# Antibody variants against a UPF0033 domain-containing protein

Target, a UPF0033 domain-containing protein: MRGLFAFRTILCQDKAMTHIIDARGHRCPVPTLKLRRYLAEQPAGTTVVLLADDPMAQIDVPHFCNQNSYLLLSTETAAEGWRFEICRAD

Starting antibody Fv (heavy and light chains, each numbered sequentially): VH: EVQLVQSGAEVKKPGSSVKVSCKASGGSFSSSAISWVRQAPGQGLEWMGVIIAGFGVIDYAQKFQGRVTITADESTSTAYMELSSLRSEDTAVYYCARFNSSSYKHDVPYWGQGTLVTVSS VL: NFMLTQPHSVSESPGKTVTISCTRSSGKLQPDDVQWYQQRPGSAPTTVIYRGNKRPSGVPDRFSGSIDSSSNSASLTISGLKTEDEADYYCQSQDSYIIIKVFGGGTKLTVL

Computed backbone of the complex, before any changes:
């Protein structure tokens, strides 16, 4: 395989085109189920922002990304929850 | 109890900008999704965009991308919508609406009273 | 994105029942993702149905909502029509948990 550069340079979409999934008020696994449903229908490189307020999302979302080869670009603590930015690598 | 109070009516000339305010009371402003929706005379409702201030989320309808700016001031619990390069077809009533996204609670949108913006020469 | 199509107008006599449809153009319409708003002239919209079939406090039980997955549409049904029900009615939806909102074109209800 051409080196790690090809893996690491999969272009993620411009943030201006990023969709936002608001899963606040839902317990896991609902946030990751909605994320999976959305990303399954999107092309490689699609970026999505997920909002969640179940503390288990801090464990479940990174795990879901690892299991599905999605890139977890950021995790940010928000006022009453977390903001995750995810890119579909493949 | 949730209430949304908007700034008063405005008359603007073509090419100028307008900034409408929406002061929220009740509930958590930082977690609230404050949407902006407009309605031209005799026409339907048109979603313009949303802010969730405490999550750093701002998004716009494609039609308004580049002309609309939505901001918030958490210290005053106030959201703002600014529309630039005004044209006569931007004459409309502009509403803010608050949206709570909890699946275990009743998530009923609350609407502001509306702000009439008239664009005329 | 998708569109929501409503009839332009409907009319019915007092005491009768009317149904206003709302059809989604592409992608599946999910029950929890549908709201209905009533707007009287000169007033802000108010919610009469949310999450497909739920009524906010203060909305009479003669207002009901339903989803028909086979036609990919939602319906607002108003029974026992009263003259005060004369208004514009808008459906609104979104893809599940995506914050972008789509409104139908609105339906003018006339009570004869």

All structures and binding effects here are inferred by computation, not observed.

## The heavy H3 loop and the light-chain loops

Heavy Ser102 grazes target Arg24 and Gly25. What does Ser102→Asn do to predicted binding, with the starting design as the reference?

Prediction: It leaves modelled binding about unchanged. Asn102 rests against target Arg24, while heavy Ser28 loses its hydrogen bond to target Glu80.

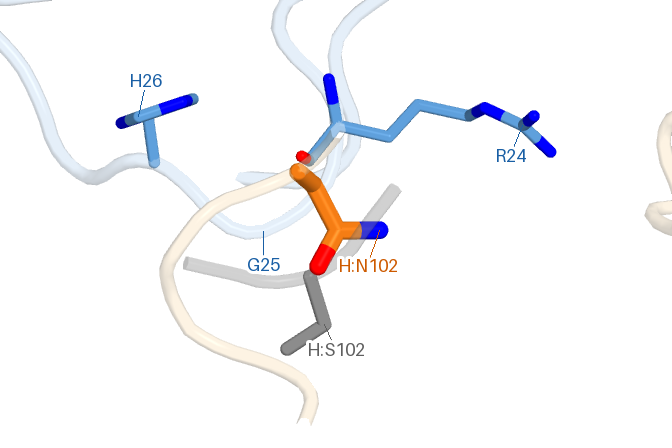
Heavy Ser102→Asn, with the old side chain gray, the new one orange, and target Arg24, Gly25 and His26 blue. The close-ups each come from a single predicted structure, whose polar contacts are dashed; the description keeps to bonds found in a majority of the models.

Light Arg51 has no lasting target contact. Is Arg51→Tyr an upgrade?

Prediction: No, more of a sidegrade. Tyrosine also stays free of the target, and heavy Tyr104 leaves target Gly25 at no apparent cost.

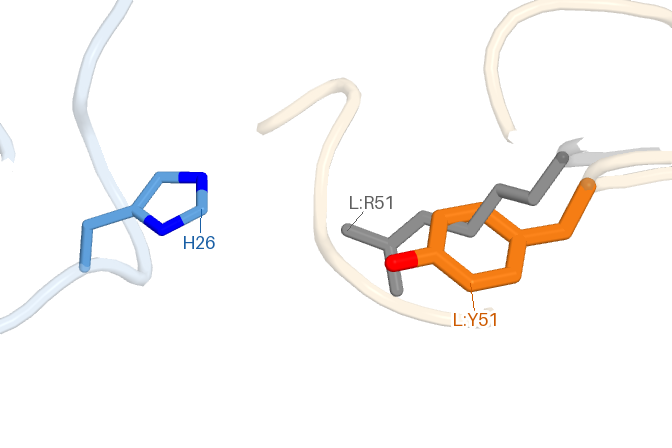
Light Arg51→Tyr, with target His26.

Light Ser96 brushes target Lys34. True or false: the Ser96→Gly candidate and the reference are predicted to bind about equally?

Prediction: True, about equally. The faint contact disappears, so it probably contributes little.

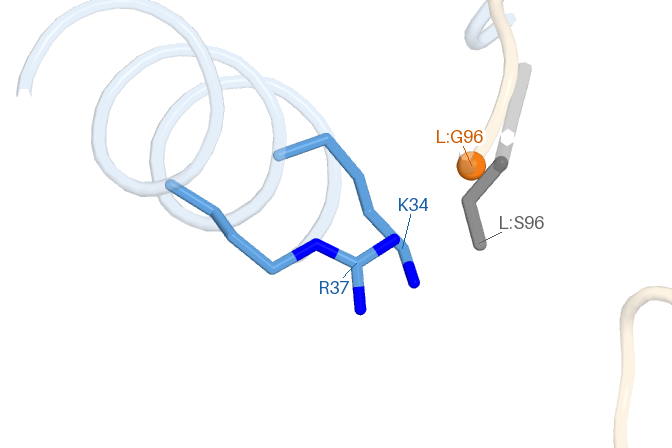
Light Ser96→Gly, with target Lys34 and Arg37.

## The H2 and L3 loops

Heavy Gly54 forms a backbone-to-backbone hydrogen bond with target Ala79. Light Ile99 forms one with target Ile20 and also lies against it. Does predicted binding drop with heavy Gly54→Gln + light Ile99→His?

Prediction: Yes, it drops steeply, and no reliable bound structure emerges. Either edit could disturb a backbone pairing, but their effects cannot be separated.

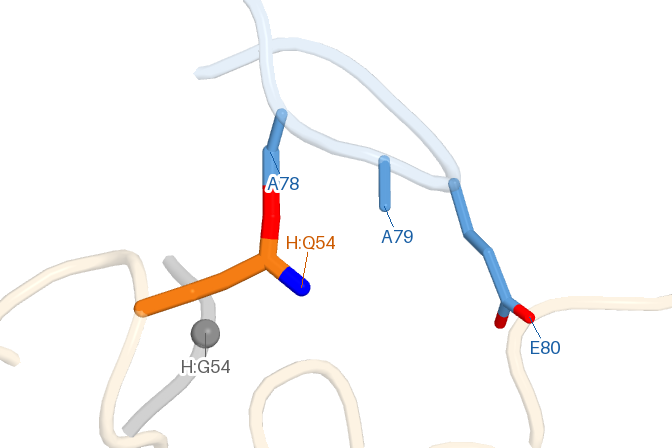
Heavy Gly54→Gln, with target Ala78, Ala79 and Glu80.

Light Tyr97 leans on target Lys34. What does Tyr97→Phe do to predicted binding?

Prediction: It enhances modelled binding, and this candidate becomes the reference. Phe97 contacts target Ala23, His26, Val30 and Lys34 and hydrogen-bonds backbone to backbone with Asp22, though heavy Ser28 loses its bond to target Glu80. Without a polar hydroxyl to bury, the ring probably settles deeper into this partly hydrophobic patch.

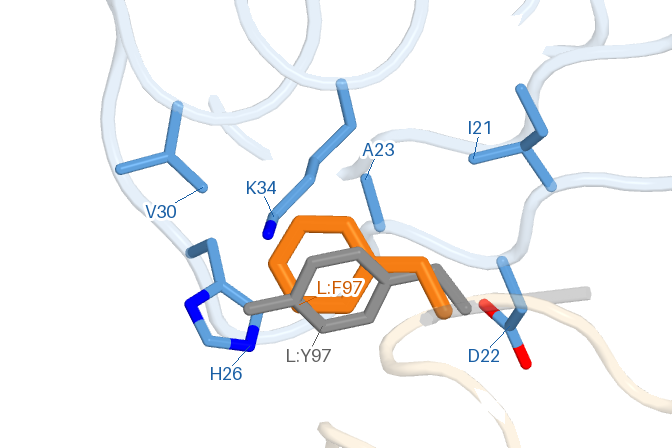
Light Tyr97→Phe, with target Asp22, Ala23, His26, Val30 and Lys34.

Heavy Phe55 sits among target Arg24, Leu51, Ala78, Gly81 and Trp82, its backbone hydrogen-bonded to Arg83. Heavy Ser102 skims target Asp22 and Arg24 through His26. Is heavy Phe55→Tyr + Ser102→Gly an upgrade?

Prediction: Yes, an upgrade, and both edits enter the reference. Tyr55 keeps those contacts, reaches target Ala79 and hydrogen-bonds to the backbone of Ala79 and Gly81. Heavy Gly54 regains its bond with target Ala79, while heavy Gly102 only skims the surface. A hydroxyl satisfying backbone groups is a plausible explanation, although neither edit is tested alone.

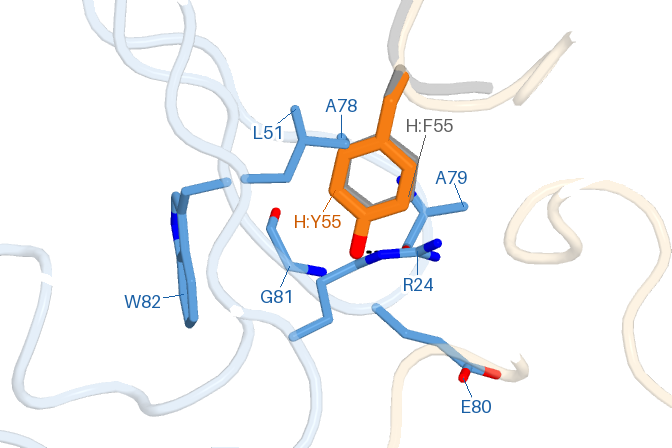
Heavy Phe55→Tyr, with target Arg24, Leu51 and Ala78 through Trp82.

## The margins of H3 and L3

Heavy Tyr104 has no persistent target contact in this reference. True or false: the Tyr104→Arg candidate is expected to bind about as well?

Prediction: True. Arg104 just reaches target Asp53, apparently too loosely for the opposite charges to help.

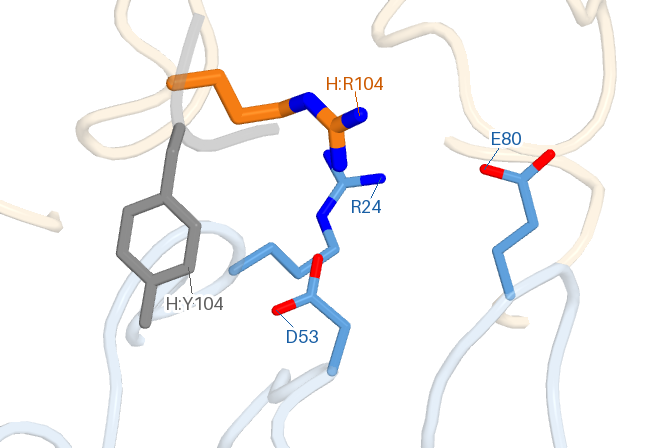
Heavy Tyr104→Arg, with the old binder overlaid on the new pose beside target Arg24, Asp53 and Glu80.

At the same unengaged position, does predicted binding drop with heavy Tyr104→Thr?

Prediction: No, it holds steady. Threonine finds no partner either, and tolerance of such different side chains suggests a peripheral position.

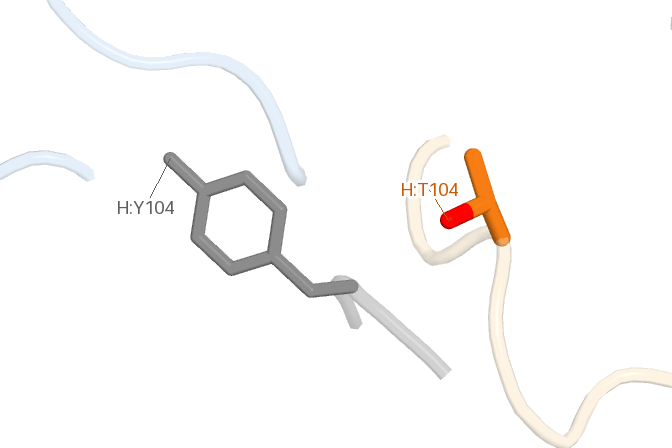
Heavy Tyr104→Thr, with the old binder overlaid on the new pose.

Light Ile98 rests on target His19. What does Ile98→Ser do to predicted binding?

Prediction: It greatly enhances modelled binding, and the edit joins the reference. Ser98 has no stable target contact. Light Ile99 now also lies against target Asp22, while heavy Asp59 leaves target Ile20. A smaller, polar residue may let the loop seat better, but the contacts do not explain so large a gain.

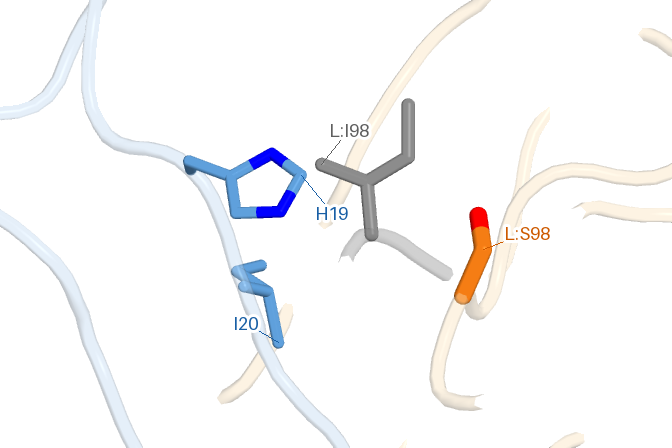
Light Ile98→Ser, with target His19 and Ile20.

## Heavy-chain contacts with the target's loops

Heavy Ile52 lies against target Arg24, and heavy Lys105 hydrogen-bonds to target His26. Is heavy Ile52→Glu + Lys105→Thr an upgrade?

Prediction: No, a severe downgrade, with no dependable model of the complex. Glutamate might seem to suit arginine, but burying a charge is costly, and threonine may be too short to reach the histidine. Either edit could be responsible.

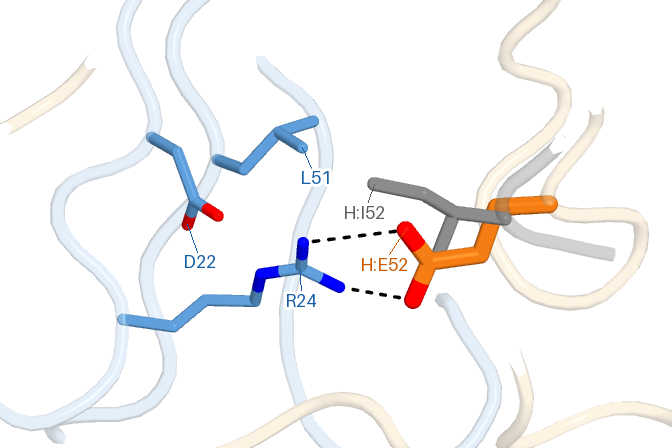
Heavy Ile52→Glu, with target Asp22, Arg24 and Leu51.

Heavy Gly54 pairs its backbone with that of target Ala79. True or false: the Gly54→Ile candidate and the reference are predicted to bind about equally?

Prediction: False; the candidate is expected to bind far worse, and its placement is uncertain. This close backbone approach may leave no room for a bulky side chain, or may need glycine's flexibility. Both readings fit the earlier glutamine candidate.

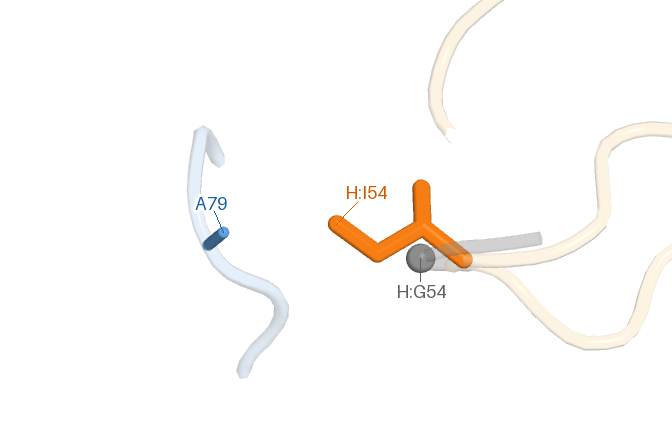
Heavy Gly54→Ile, with target Ala79.

## The light-chain side

Light Phe97 contacts target Ile21, Asp22, Ala23, His26, Val30 and Lys34, with a backbone bond to Asp22. Light Asp33 has no regular target partner. Does predicted binding drop with light Asp33→Ser + Phe97→Pro?

Prediction: Yes, it drops sharply. Pro97 touches only target Ile21, though light Ser96 gains a hydrogen bond to target Lys34. Proline lacks both the aromatic ring and a backbone NH, making it the likelier cause, but it is not tested alone.

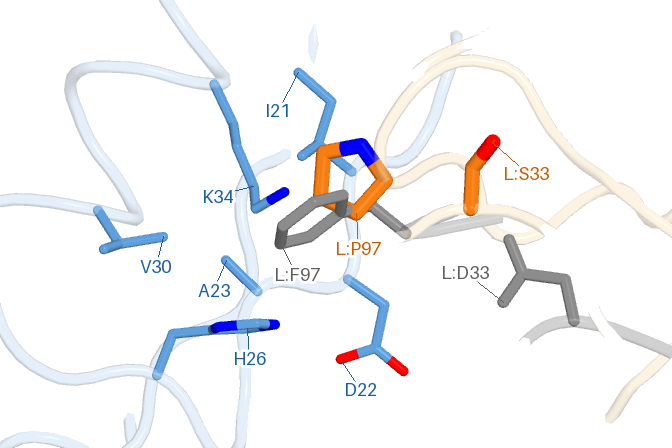
Light Asp33→Ser + Phe97→Pro, with target Ile21, Asp22, His26 and Lys34.

Light Lys54 makes no sustained contact with the target. What does Lys54→Glu do to predicted binding?

Prediction: It leaves computed binding essentially unchanged. Glutamate is equally unengaged, so the reversed charge is probably too remote to matter.

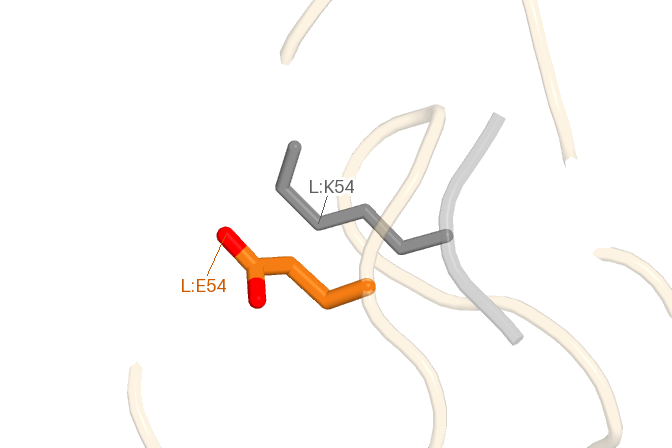
A close view of light Lys54→Glu.

Light Phe97 covers the patch around target Ala23 and Val30 and bonds to target Asp22. Is Phe97→Gly an upgrade?

Prediction: No, a downgrade. The backbone bond survives and light Ser96 bonds to target Lys34, but the ring's contacts vanish and light Ile99 leaves target Asp22. Hydrogen bonding apparently cannot replace the lost packing.

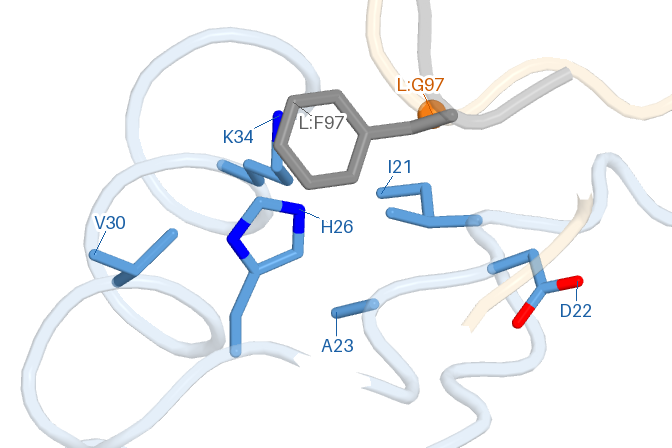
Light Phe97→Gly, with target Asp22, Ala23, Val30 and Lys34.

Light Lys28 stays clear of the target, whereas light Phe97 fills that same patch. True or false: light Lys28→Arg + Phe97→Gly about matches the reference in predicted binding?

Prediction: False; the candidate is expected to bind worse. Light Arg28 finds no partner, Gly97 keeps only its backbone bond, and light Ser96 again bonds to target Lys34. The previous candidate suggests that losing the ring is explanation enough.

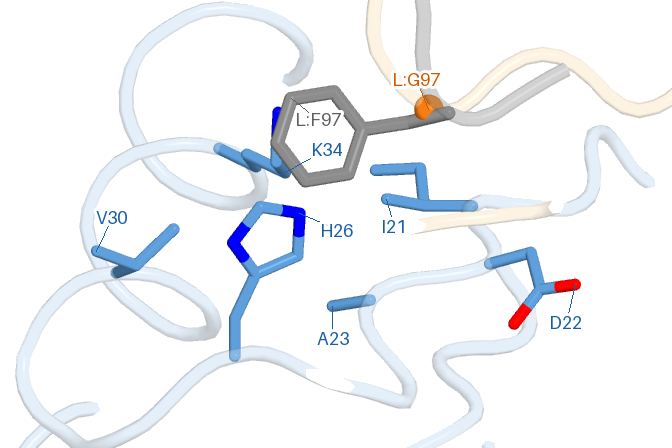
Light Phe97→Gly, with target Ile21, Asp22, His26 and Val30.

## The H2 and H1 loops

Heavy Val57 nestles against target Ile20 and Leu51. Does predicted binding drop with Val57→Tyr?

Prediction: Yes, it drops heavily, leaving no trustworthy bound arrangement. These hydrophobic strand residues probably offer room for compact valine but not for a large ring.

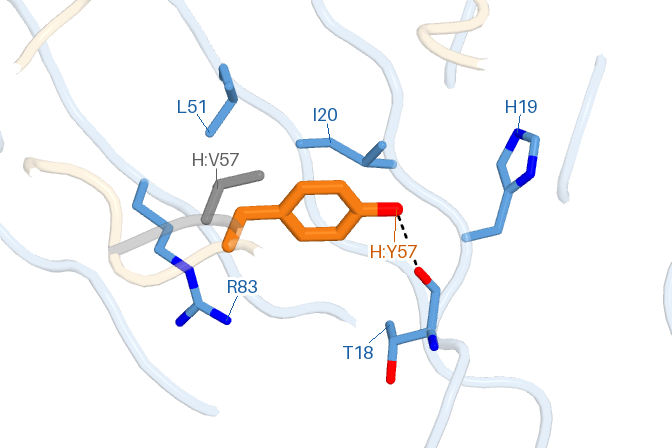
Heavy Val57→Tyr, with target Ile20, Leu51 and Arg83.

Heavy Ser31 hydrogen-bonds through its backbone to target Arg24, and through its side chain to the backbone of target Ala79. What does Ser31→Ile do to predicted binding?

Prediction: It leaves modelled binding much the same. Ile31 keeps the bond to target Arg24 and trades the other for packing against Ala79 and Glu80, seemingly an even exchange.

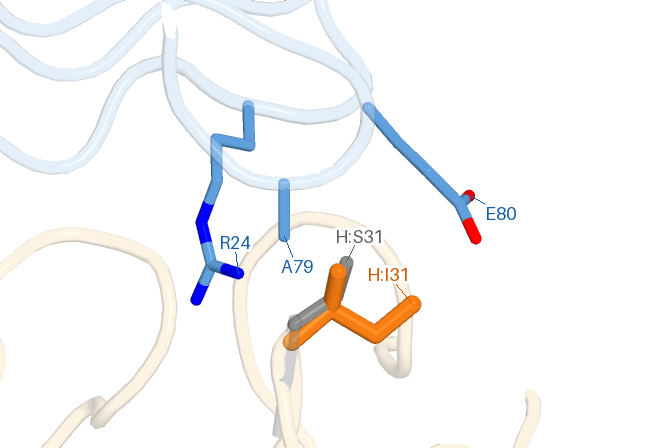
Heavy Ser31→Ile, with target Arg24, Ala79 and Glu80.

The reference retains heavy Ser31 and its bonds to target Arg24 and Ala79. Is Ser31→Tyr an upgrade?

Prediction: No, a large downgrade. Tyr31 keeps those bonds and presses against target Ala78 through Glu80, and heavy Asp59 returns to target Ile20. However, heavy Gly54 and Tyr55 lose their hydrogen bonds to target Ala79, and Tyr55 its packing there. The bulky ring probably nudges this target loop away from H2.

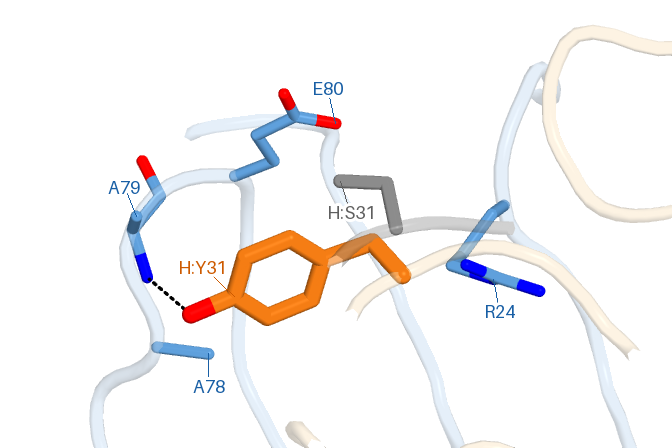
Heavy Ser31→Tyr, with target Arg24, Ala78, Ala79 and Glu80.

## The whole interface

The best design carries heavy Phe55→Tyr + Ser102→Gly and light Tyr97→Phe + Ile98→Ser. Its interface is modelled with confidence, and it is predicted to bind far better than the start.

Its sequence: VH: EVQLVQSGAEVKKPGSSVKVSCKASGGSFSSSAISWVRQAPGQGLEWMGVIIAGYGVIDYAQKFQGRVTITADESTSTAYMELSSLRSEDTAVYYCARFNSGSYKHDVPYWGQGTLVTVSS VL: NFMLTQPHSVSESPGKTVTISCTRSSGKLQPDDVQWYQQRPGSAPTTVIYRGNKRPSGVPDRFSGSIDSSSNSASLTISGLKTEDEADYYCQSQDSFSIIKVFGGGTKLTVL

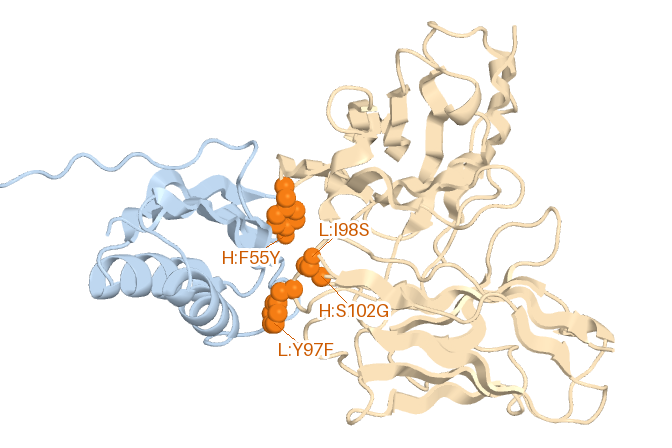
The final complex, with the target pale blue, the binder pale orange and side chains that differ from the start as orange spheres.

The predictions favor a binder that anchors aromatic rings in H2 and L3 alongside backbone hydrogen bonds. At light 97, they prefer phenylalanine against target Ala23, His26 and Val30, with the backbone bonded to Asp22. Next to it, light 98 does better as small, polar serine than as isoleucine. At heavy 55, tyrosine, tested together with heavy Gly102, supplies both packing and hydrogen bonds to the target's Ala79 to Gly81 loop.

Around these anchors, the predictions favor glycine at heavy 54, compact hydrophobic valine at heavy 57 and a modest side chain such as serine or isoleucine at heavy 31. Heavy Ile52 and Lys105 are best kept, though their separate roles are unresolved. Heavy 104 and light 51, 54 and 96 tolerate the edits tried. The changes to avoid are removing the ring at light 97 and crowding heavy 31, 54 or 57, even where a larger side chain would add contacts of its own.